# Fitting a helical minibinder to a putative bacterial endonuclease

The target is a putative endonuclease from bacteria, and the sequence here may be just one domain of it.

Target sequence: MAFYVYMLECADKSLYTGFTDDLEKRLASHNAGEGAKYTRSRGPCRLVYAEAFDTKHEALSREWHIKHTMSRNEKLKMIDDSNNILKK

The binder is an 89-residue miniprotein, which starts as: SRKEKRRRYFFEVMDALDTLKEAIEAGPEVTIKEIDARFEFIEALFKKYKKYFKPSQIRKIKRKIRENRKLYKKMKKKRKREKKAKKNQ

Predicted structure:
Amino acid sequence: MAFYVYMLECADKSLYTGFTDDLEKRLASHNAGEGAKYTRSRGPCRLVYAEAFDTKHEALSREWHIKHTMSRNEKLKMIDDSNNILKK
Amino acid sequence: SRKEKRRRYFFEVMDALDTLKEAIEAGPEVTIKEIDARFEFIEALFKKYKKYFKPSQIRKIKRKIRENRKLYKKMKKKRKREKKAKKNQ
Repeated sequence: MAFYVYMLECADKSLYTGFTDDLEKRLASHNAGEGAKYTRSRGPCRLVYAEAFDTKHEALSREWHIKHTMSRNEKLKMIDDSNNILKK
Repeated sequence: SRKEKRRRYFFEVMDALDTLKEAIEAGPEVTIKEIDARFEFIEALFKKYKKYFKPSQIRKIKRKIRENRKLYKKMKKKRKREKKAKKNQ
């Protein structure tokens, strides 16, 4: 069973970082406009980054790091990173 | 330094508590599994870093955990009522 950290790019170009145990369900919810409060009013969002972890603790630590310690430029560089499972 | 570590770790725990509150308030799209995972993560962080905190910081963290547990209980009751109402239609 895997846990995921992901980033969405929304219509206003903002980057949203999230955690989920079900990436497909979470993305469908965001695309339907039912995502987290932060993303509801920002229009359609597209998935630009995903990273899989074996444990929820590792994933949540990663989510926190991305969300609170990384600059926008560092986040944009992640999109092309080898850790991004969307690029494989 | 120990003082810098205390400040950083306290910020990390408090920030995780704020994120947990946001997740609880986000609505039905956030799963119970996700919220439970976030509580477990915070409890693990608190246990790991507790030795660095002043008593006042420990009291504040415990209070915020209790507040989030109350909020979560309310949210679960609301989801049960909504699920029951939908099933009865």

The site on the target includes a strand carrying Phe19 and Thr20, followed by Asp21 in a loop. It also takes in a helix and loop running from Arg26 to Ala36, and a helical face from Lys56 to His68.

The structures and binding outcomes here are all predictions, with no experimental measurements behind them. Each mutant is made from the best design so far, the parent, and compared with it.

## Helix 1 and the adjoining loop

The first mutant is Glu12→Gln + Ala26→Glu, both in binder helix 1. The starting design cannot be placed reliably on the target, so neither old residue has contacts to describe. The prediction flags this pair as a possible affinity gain, and the mutant becomes the parent.

Gln12 lies against target Trp64. Glu26 forms a salt bridge with target Arg26, rests on Gly35 and Ala36, and hydrogen-bonds to the Ala36 backbone. A carboxylate can engage both a positive side chain and a backbone NH, which alanine cannot. That is a plausible source of the gain, though the two mutations are not tested separately.

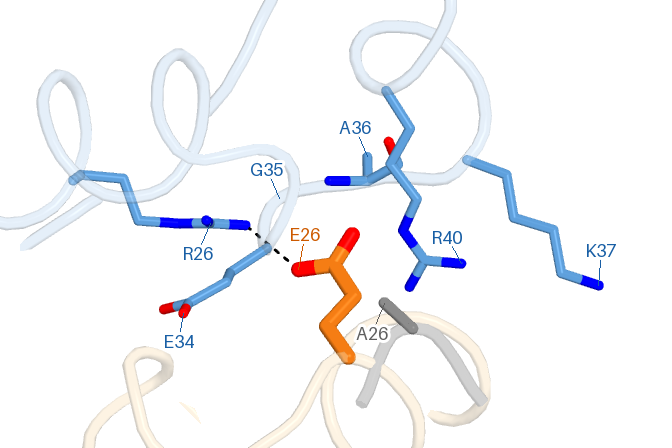
Ala26→Glu near target Arg26, Gly35 and Ala36, with the old side chain in gray, the new one in orange and target residues in blue. Here and below, any dashes link polar atoms that lie close in one sampled model; the text follows the consensus of the predictions, so the two can differ.

Next is Arg8→Thr + Glu29→Asp. Binder Arg8 has no lasting contact with the target, while Glu29, in the loop, touches target Ser29 and the like-charged Glu34. This variant probably binds as strongly as the parent, according to the model, and is not kept. Thr8 also stays out of the interface. Asp29 touches target Lys25 and hydrogen-bonds to Ser29, but it remains near Glu34, so any repulsion presumably persists.

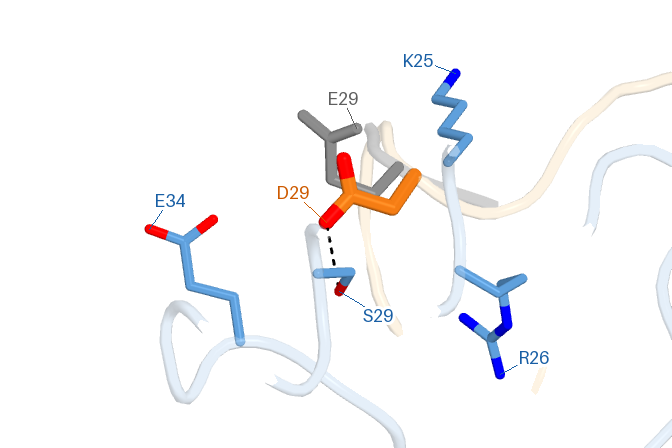
Glu29→Asp with target Lys25, Arg26, Ser29 and Glu34.

## Helices 1 and 2 along the Lys56 to His68 face

Phe41→His changes a helix 2 residue that sits against target His57, Leu60 and Ser61. If it is applied, binding is predicted to go up sharply, and His41 is carried forward.

The imidazole still contacts His57 and Leu60 and adds a hydrogen bond to His57. The Ser61 contact disappears, as does binder Glu26's contact with target Gly35. Since this is a single mutation, the credit is clear. The likely reason is that this partly polar patch suits a ring that can both pack and hydrogen-bond.

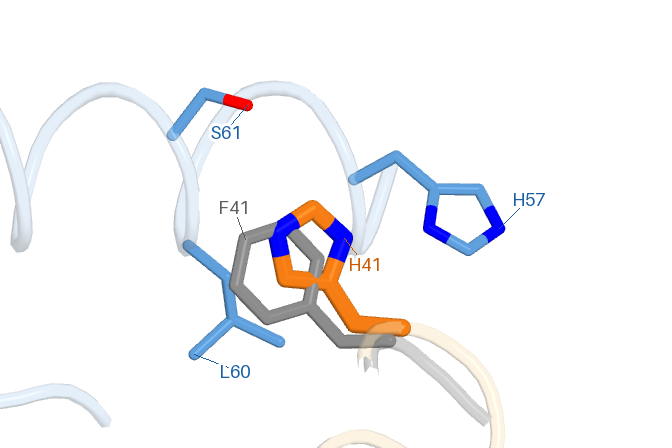
Phe41→His with target His57, Leu60 and Ser61.

In Asp15→Asn + Ala37→Ser, the old Asp15 touches target Trp64 and hydrogen-bonds to His68, and Ala37 nestles against target Phe19 and Lys56. Mutated this way, the binder is expected to bind far less strongly, so the parent stays. The mutant has no reliable placement, leaving no contacts to explain the loss. A hydroxyl may be unwelcome beside Phe19, but Asn15 could also be responsible.

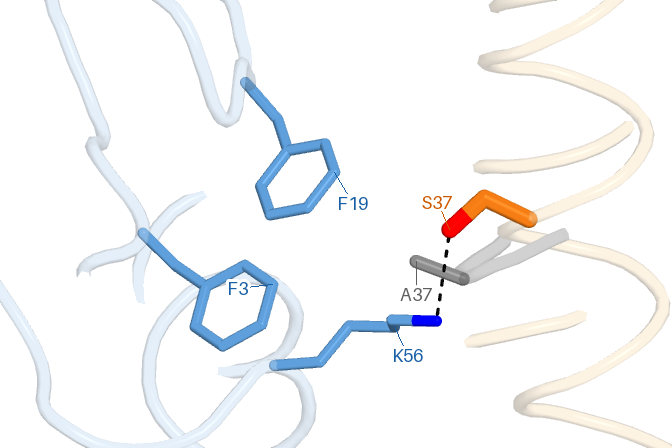
Ala37→Ser with target Phe3, Phe19 and Lys56.

Asp15→Thr + Lys33→Ser replaces the same aspartate, along with a helix 2 lysine that lies across target Met1, Phe3 and Asp21. Carrying both, the binder is improved in predicted binding and becomes the parent.

Thr15 hydrogen-bonds to target Trp64 and leans on His68, and Ser33 hydrogen-bonds to target Asp21. Next door, binder Glu34 gains packing and a hydrogen bond with target Thr20. Hydrogen bonds from binder Thr19 to target Lys67 and from binder Thr31 to target Asp21 are lost. The small serine may let helix 2 settle against the strand, although either mutation could account for the gain.

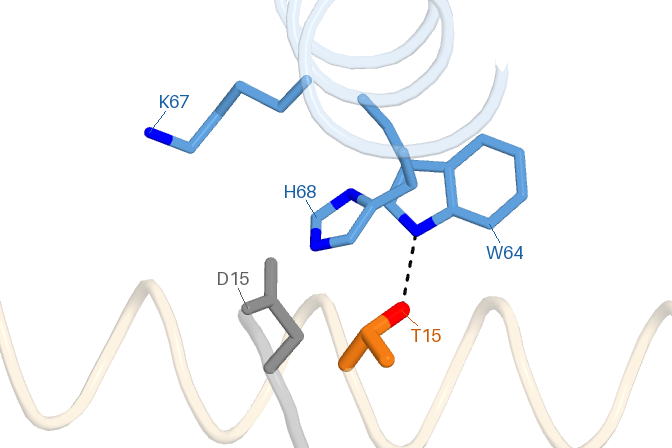
Asp15→Thr with target Trp64, Lys67 and His68.

Phe11→Val + Arg38→Phe involves both helices. Binder Phe11 rests on target Trp64, while Arg38 runs along target Phe19 and Leu60 and forms a salt bridge with Glu63. The computed flag is a possible large affinity loss, and the mutant is dropped. It no longer docks convincingly. Losing the aromatic contact, the salt bridge or both could be the cause.

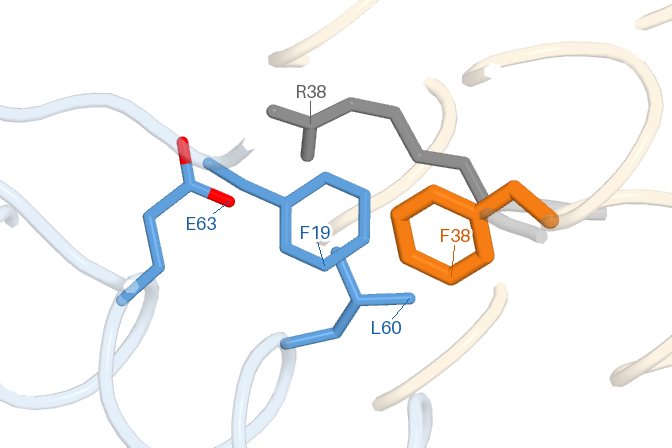
Arg38→Phe with target Phe19, Leu60 and Glu63.

## Around target Asp21 and Trp64

Ser33→Trp replaces the serine that hydrogen-bonds to target Asp21. In the model, this variant probably binds less strongly, so Ser33 stays. The indole spreads over target Phe3, Phe19, Thr20 and Asp21, but the serine's hydrogen bond is gone and binder Glu34 loses its hold on Thr20. Glu34 also leaves the like-charged Asp21, yet that relief and the added packing apparently do not repay the lost polar contacts.

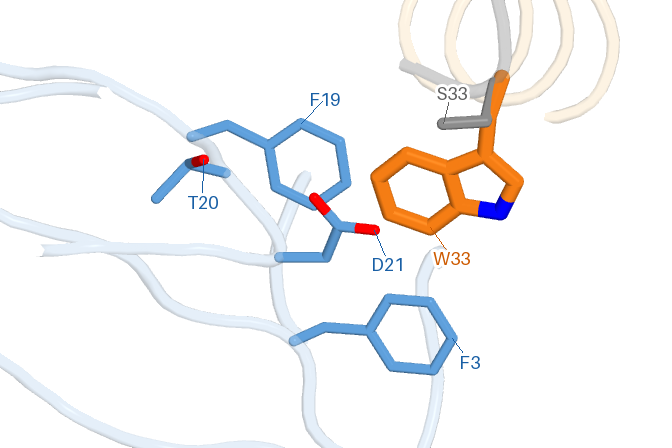
Ser33→Trp with target Phe3, Phe19, Thr20 and Asp21.

Thr31→Lys + Ser33→Asn changes that serine again, plus a loop threonine that only grazes target Asp21. With both applied, predicted binding stays flat and the parent is retained. Lys31 forms a salt bridge with Asp21, while Asn33 hardly reaches it. One interaction with the aspartate may simply be standing in for another. Elsewhere, the binder's Glu26 backbone gains a hydrogen bond to target Arg40, and binder Glu29 comes off target Glu34.

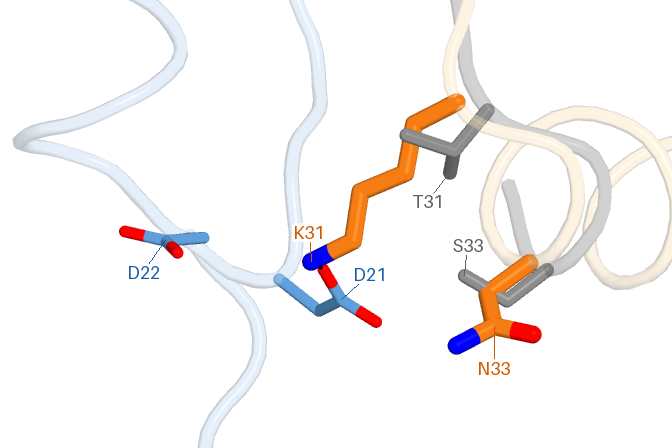
Thr31→Lys + Ser33→Asn with target Asp21 and Asp22.

Gln12→Lys alters a helix 1 residue lying on target Trp64. With this mutation, the binder is expected to bind just as strongly, and Gln12 stays. Lys12 keeps the packing and adds a hydrogen bond to Trp64 through its backbone. Both side chains offer methylene groups to the indole, which may matter more than what they carry at the tip.

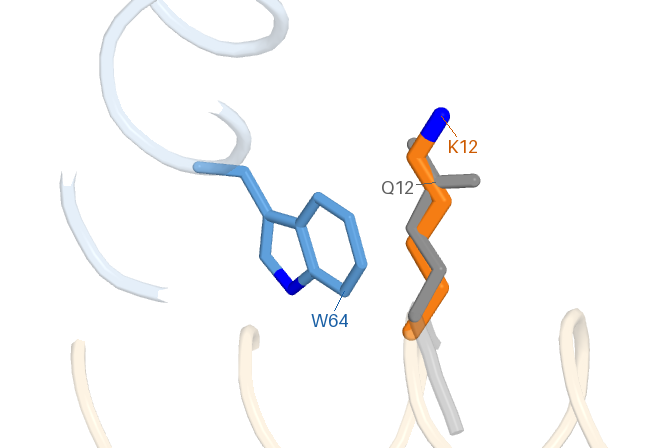
Gln12→Lys with target Trp64.

## Around target Arg26 and Glu63

Glu26→Phe + Arg38→Gly replaces the binder's partner for target Arg26 and Ala36, and its partner for Phe19, Leu60 and Glu63. Carrying these, the binder is severely impaired in predicted binding, and neither is kept. No dependable pose emerges. Both mutations remove a salt bridge, and glycine may also loosen helix 2, so the blame cannot be divided.

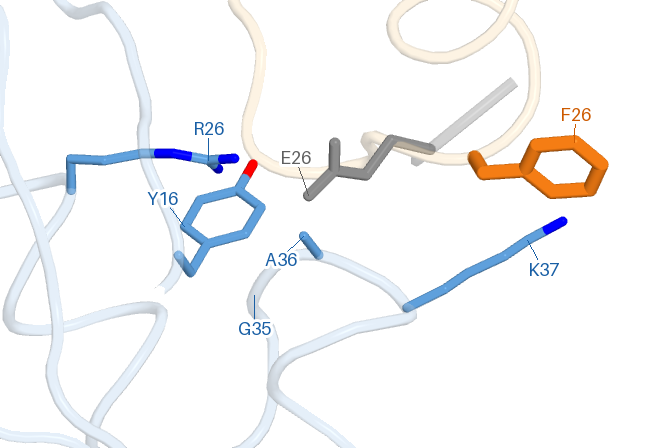
Glu26→Phe, with the mutant laid onto the parent's pose, near target Tyr16, Arg26 and Ala36.

Arg38→Lys changes only the arginine that spans target Phe19, Leu60 and Glu63. The prediction flags a possible affinity loss, so Arg38 stays. Lys38 still pairs with Glu63 but no longer lies against Phe19 or Leu60. This suggests that charge is only part of the job: arginine's longer reach and flat guanidinium group probably let it cover the hydrophobic residues while holding the salt bridge.

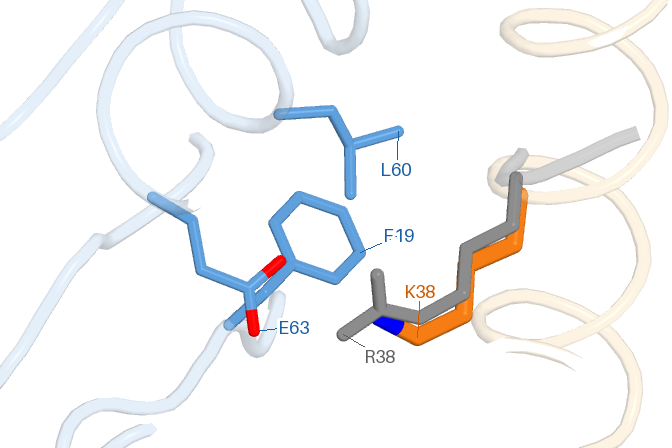
Arg38→Lys with target Phe19, Leu60 and Glu63.

Glu29→Asp + Arg38→Asp changes the same arginine and the loop glutamate, which in this parent touches target Ser29 and Glu34 and hydrogen-bonds through its backbone to Arg26. The variant is computed to bind much less strongly and is discarded. It cannot be placed with confidence. Asp38 is the likelier culprit, since it would face target Glu63 with a like charge, and Asp29 is tolerated in the earlier mutant with Thr8.

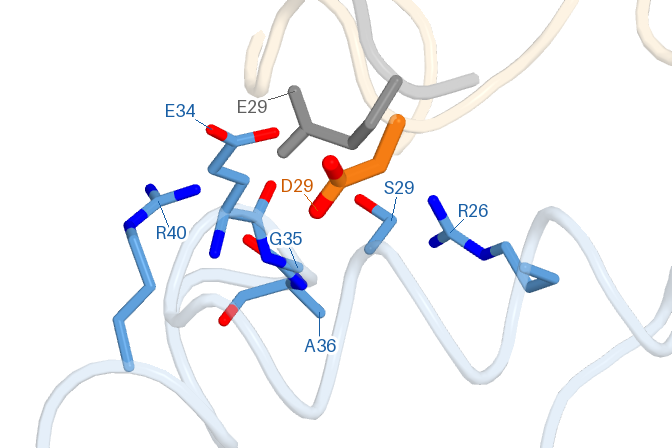
Glu29→Asp, with the mutant laid onto the parent's pose, near target Arg26, Ser29 and Glu34.

## The binder loop and its flanking helices

In Val30→Ile + Glu40→Met, the loop valine just brushes target Arg26, and the helix 2 glutamate both packs against and ion-pairs with target Lys56. If the pair is applied, binding is expected to stay level, and the parent is unchanged. Ile30 makes fuller contact with Arg26, while Met40 stays against Lys56 without the salt bridge. The effects may cancel, or both may be small.

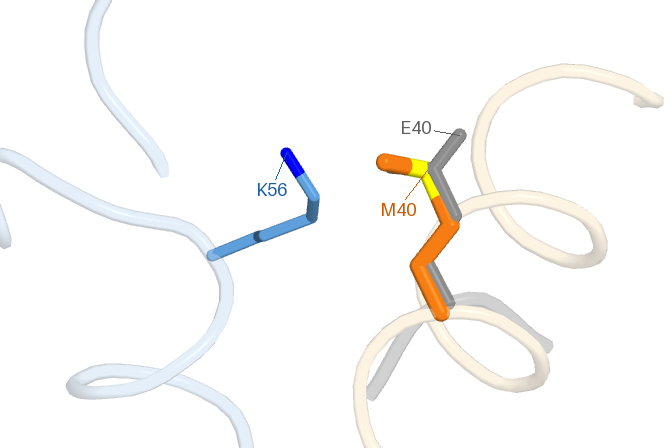
Glu40→Met with target Lys56.

Gln12→Tyr + Thr15→Ser changes two binder residues that meet target Trp64, the threonine also touching His68. So mutated, the binder is predicted to hold the target just as strongly, and neither mutation is adopted. Tyr12 lies on Trp64 and adds a hydrogen bond to target Ser61, with no evident net benefit. Ser15 reproduces threonine's contacts, suggesting that the hydroxyl matters more than the methyl.

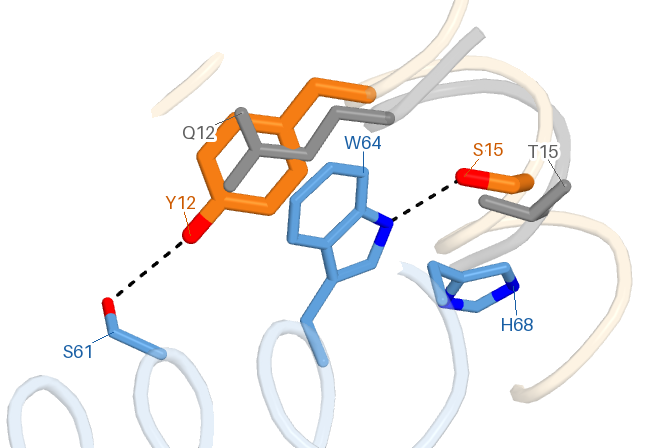
Gln12→Tyr + Thr15→Ser with target Ser61, Trp64 and His68.

Glu29→Leu replaces the loop residue that contacts target Arg26, Ser29 and Glu34. Carrying it, the binder is unchanged in modelled binding, so Glu29 stays. Leu29 shifts its packing to target Arg26, Gly35 and Ala36 and keeps the backbone hydrogen bond to Arg26. The exact side chain seems to matter little here.

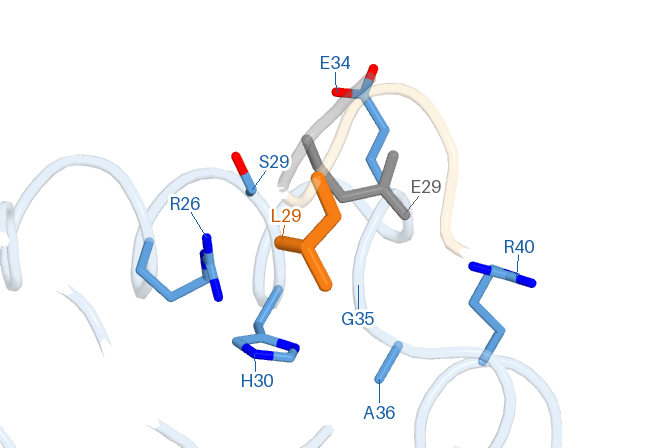
Glu29→Leu with target Arg26, Ser29, Glu34, Gly35 and Ala36.

Ser33→Gln + Ala37→Gly replaces the serine bonded to target Asp21 and the alanine against target Phe19 and Lys56. By prediction, this variant probably binds less strongly, and it is set aside. Gln33 finds no stable partner, and Gly37 only skims target Lys56 and Leu60. Binder Glu34 moves off target Thr20 and Asp21, as it does with Trp33. A long residue at 33, the missing methyl at 37 or glycine's poor helix propensity could each contribute.

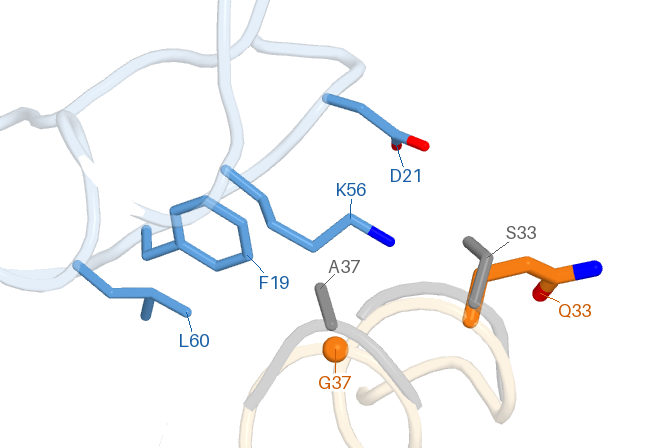
Ser33→Gln + Ala37→Gly with target Phe19, Asp21, Lys56 and Leu60.

## The whole interface

The best design overall carries Glu12→Gln + Asp15→Thr + Ala26→Glu + Lys33→Ser + Phe41→His. It is predicted to bind far better than the start, with a confidently modelled interface.

Final sequence: SRKEKRRRYFFQVMTALDTLKEAIEEGPEVTISEIDARFEHIEALFKKYKKYFKPSQIRKIKRKIRENRKLYKKMKKKRKREKKAKKNQ

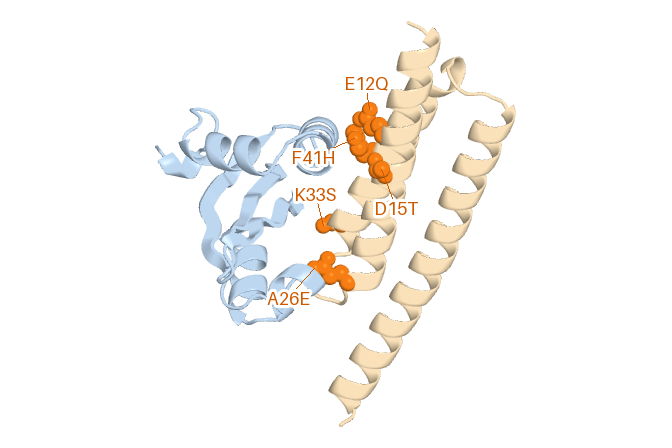
The final complex, with the target in pale blue, the binder in pale orange and side chains that differ from the start as orange spheres.

On binder helix 2, the predictions most clearly favor histidine at 41, packing and hydrogen-bonding with target His57, and arginine at 38, covering target Phe19 and Leu60 while pairing with Glu63. They also favor a small polar residue at 33, facing target Asp21 and leaving binder Glu34 on target Thr20.

Paired mutations give less direct support for alanine at binder position 37, glutamate at 26 opposite target Arg26, and phenylalanine at 11 and a small hydroxyl side chain at 15 against target Trp64. Binder positions 12 and 29 accept quite different side chains, and the mutants involving 8, 30, 31 and 40 leave predicted binding about the same.

The predictions argue against replacing binder Arg38, even with lysine, and against bulk at 33, even when it touches more of the target. More tentatively, they disfavor serine or glycine at 37, asparagine at 15, valine at 11 and phenylalanine at 26.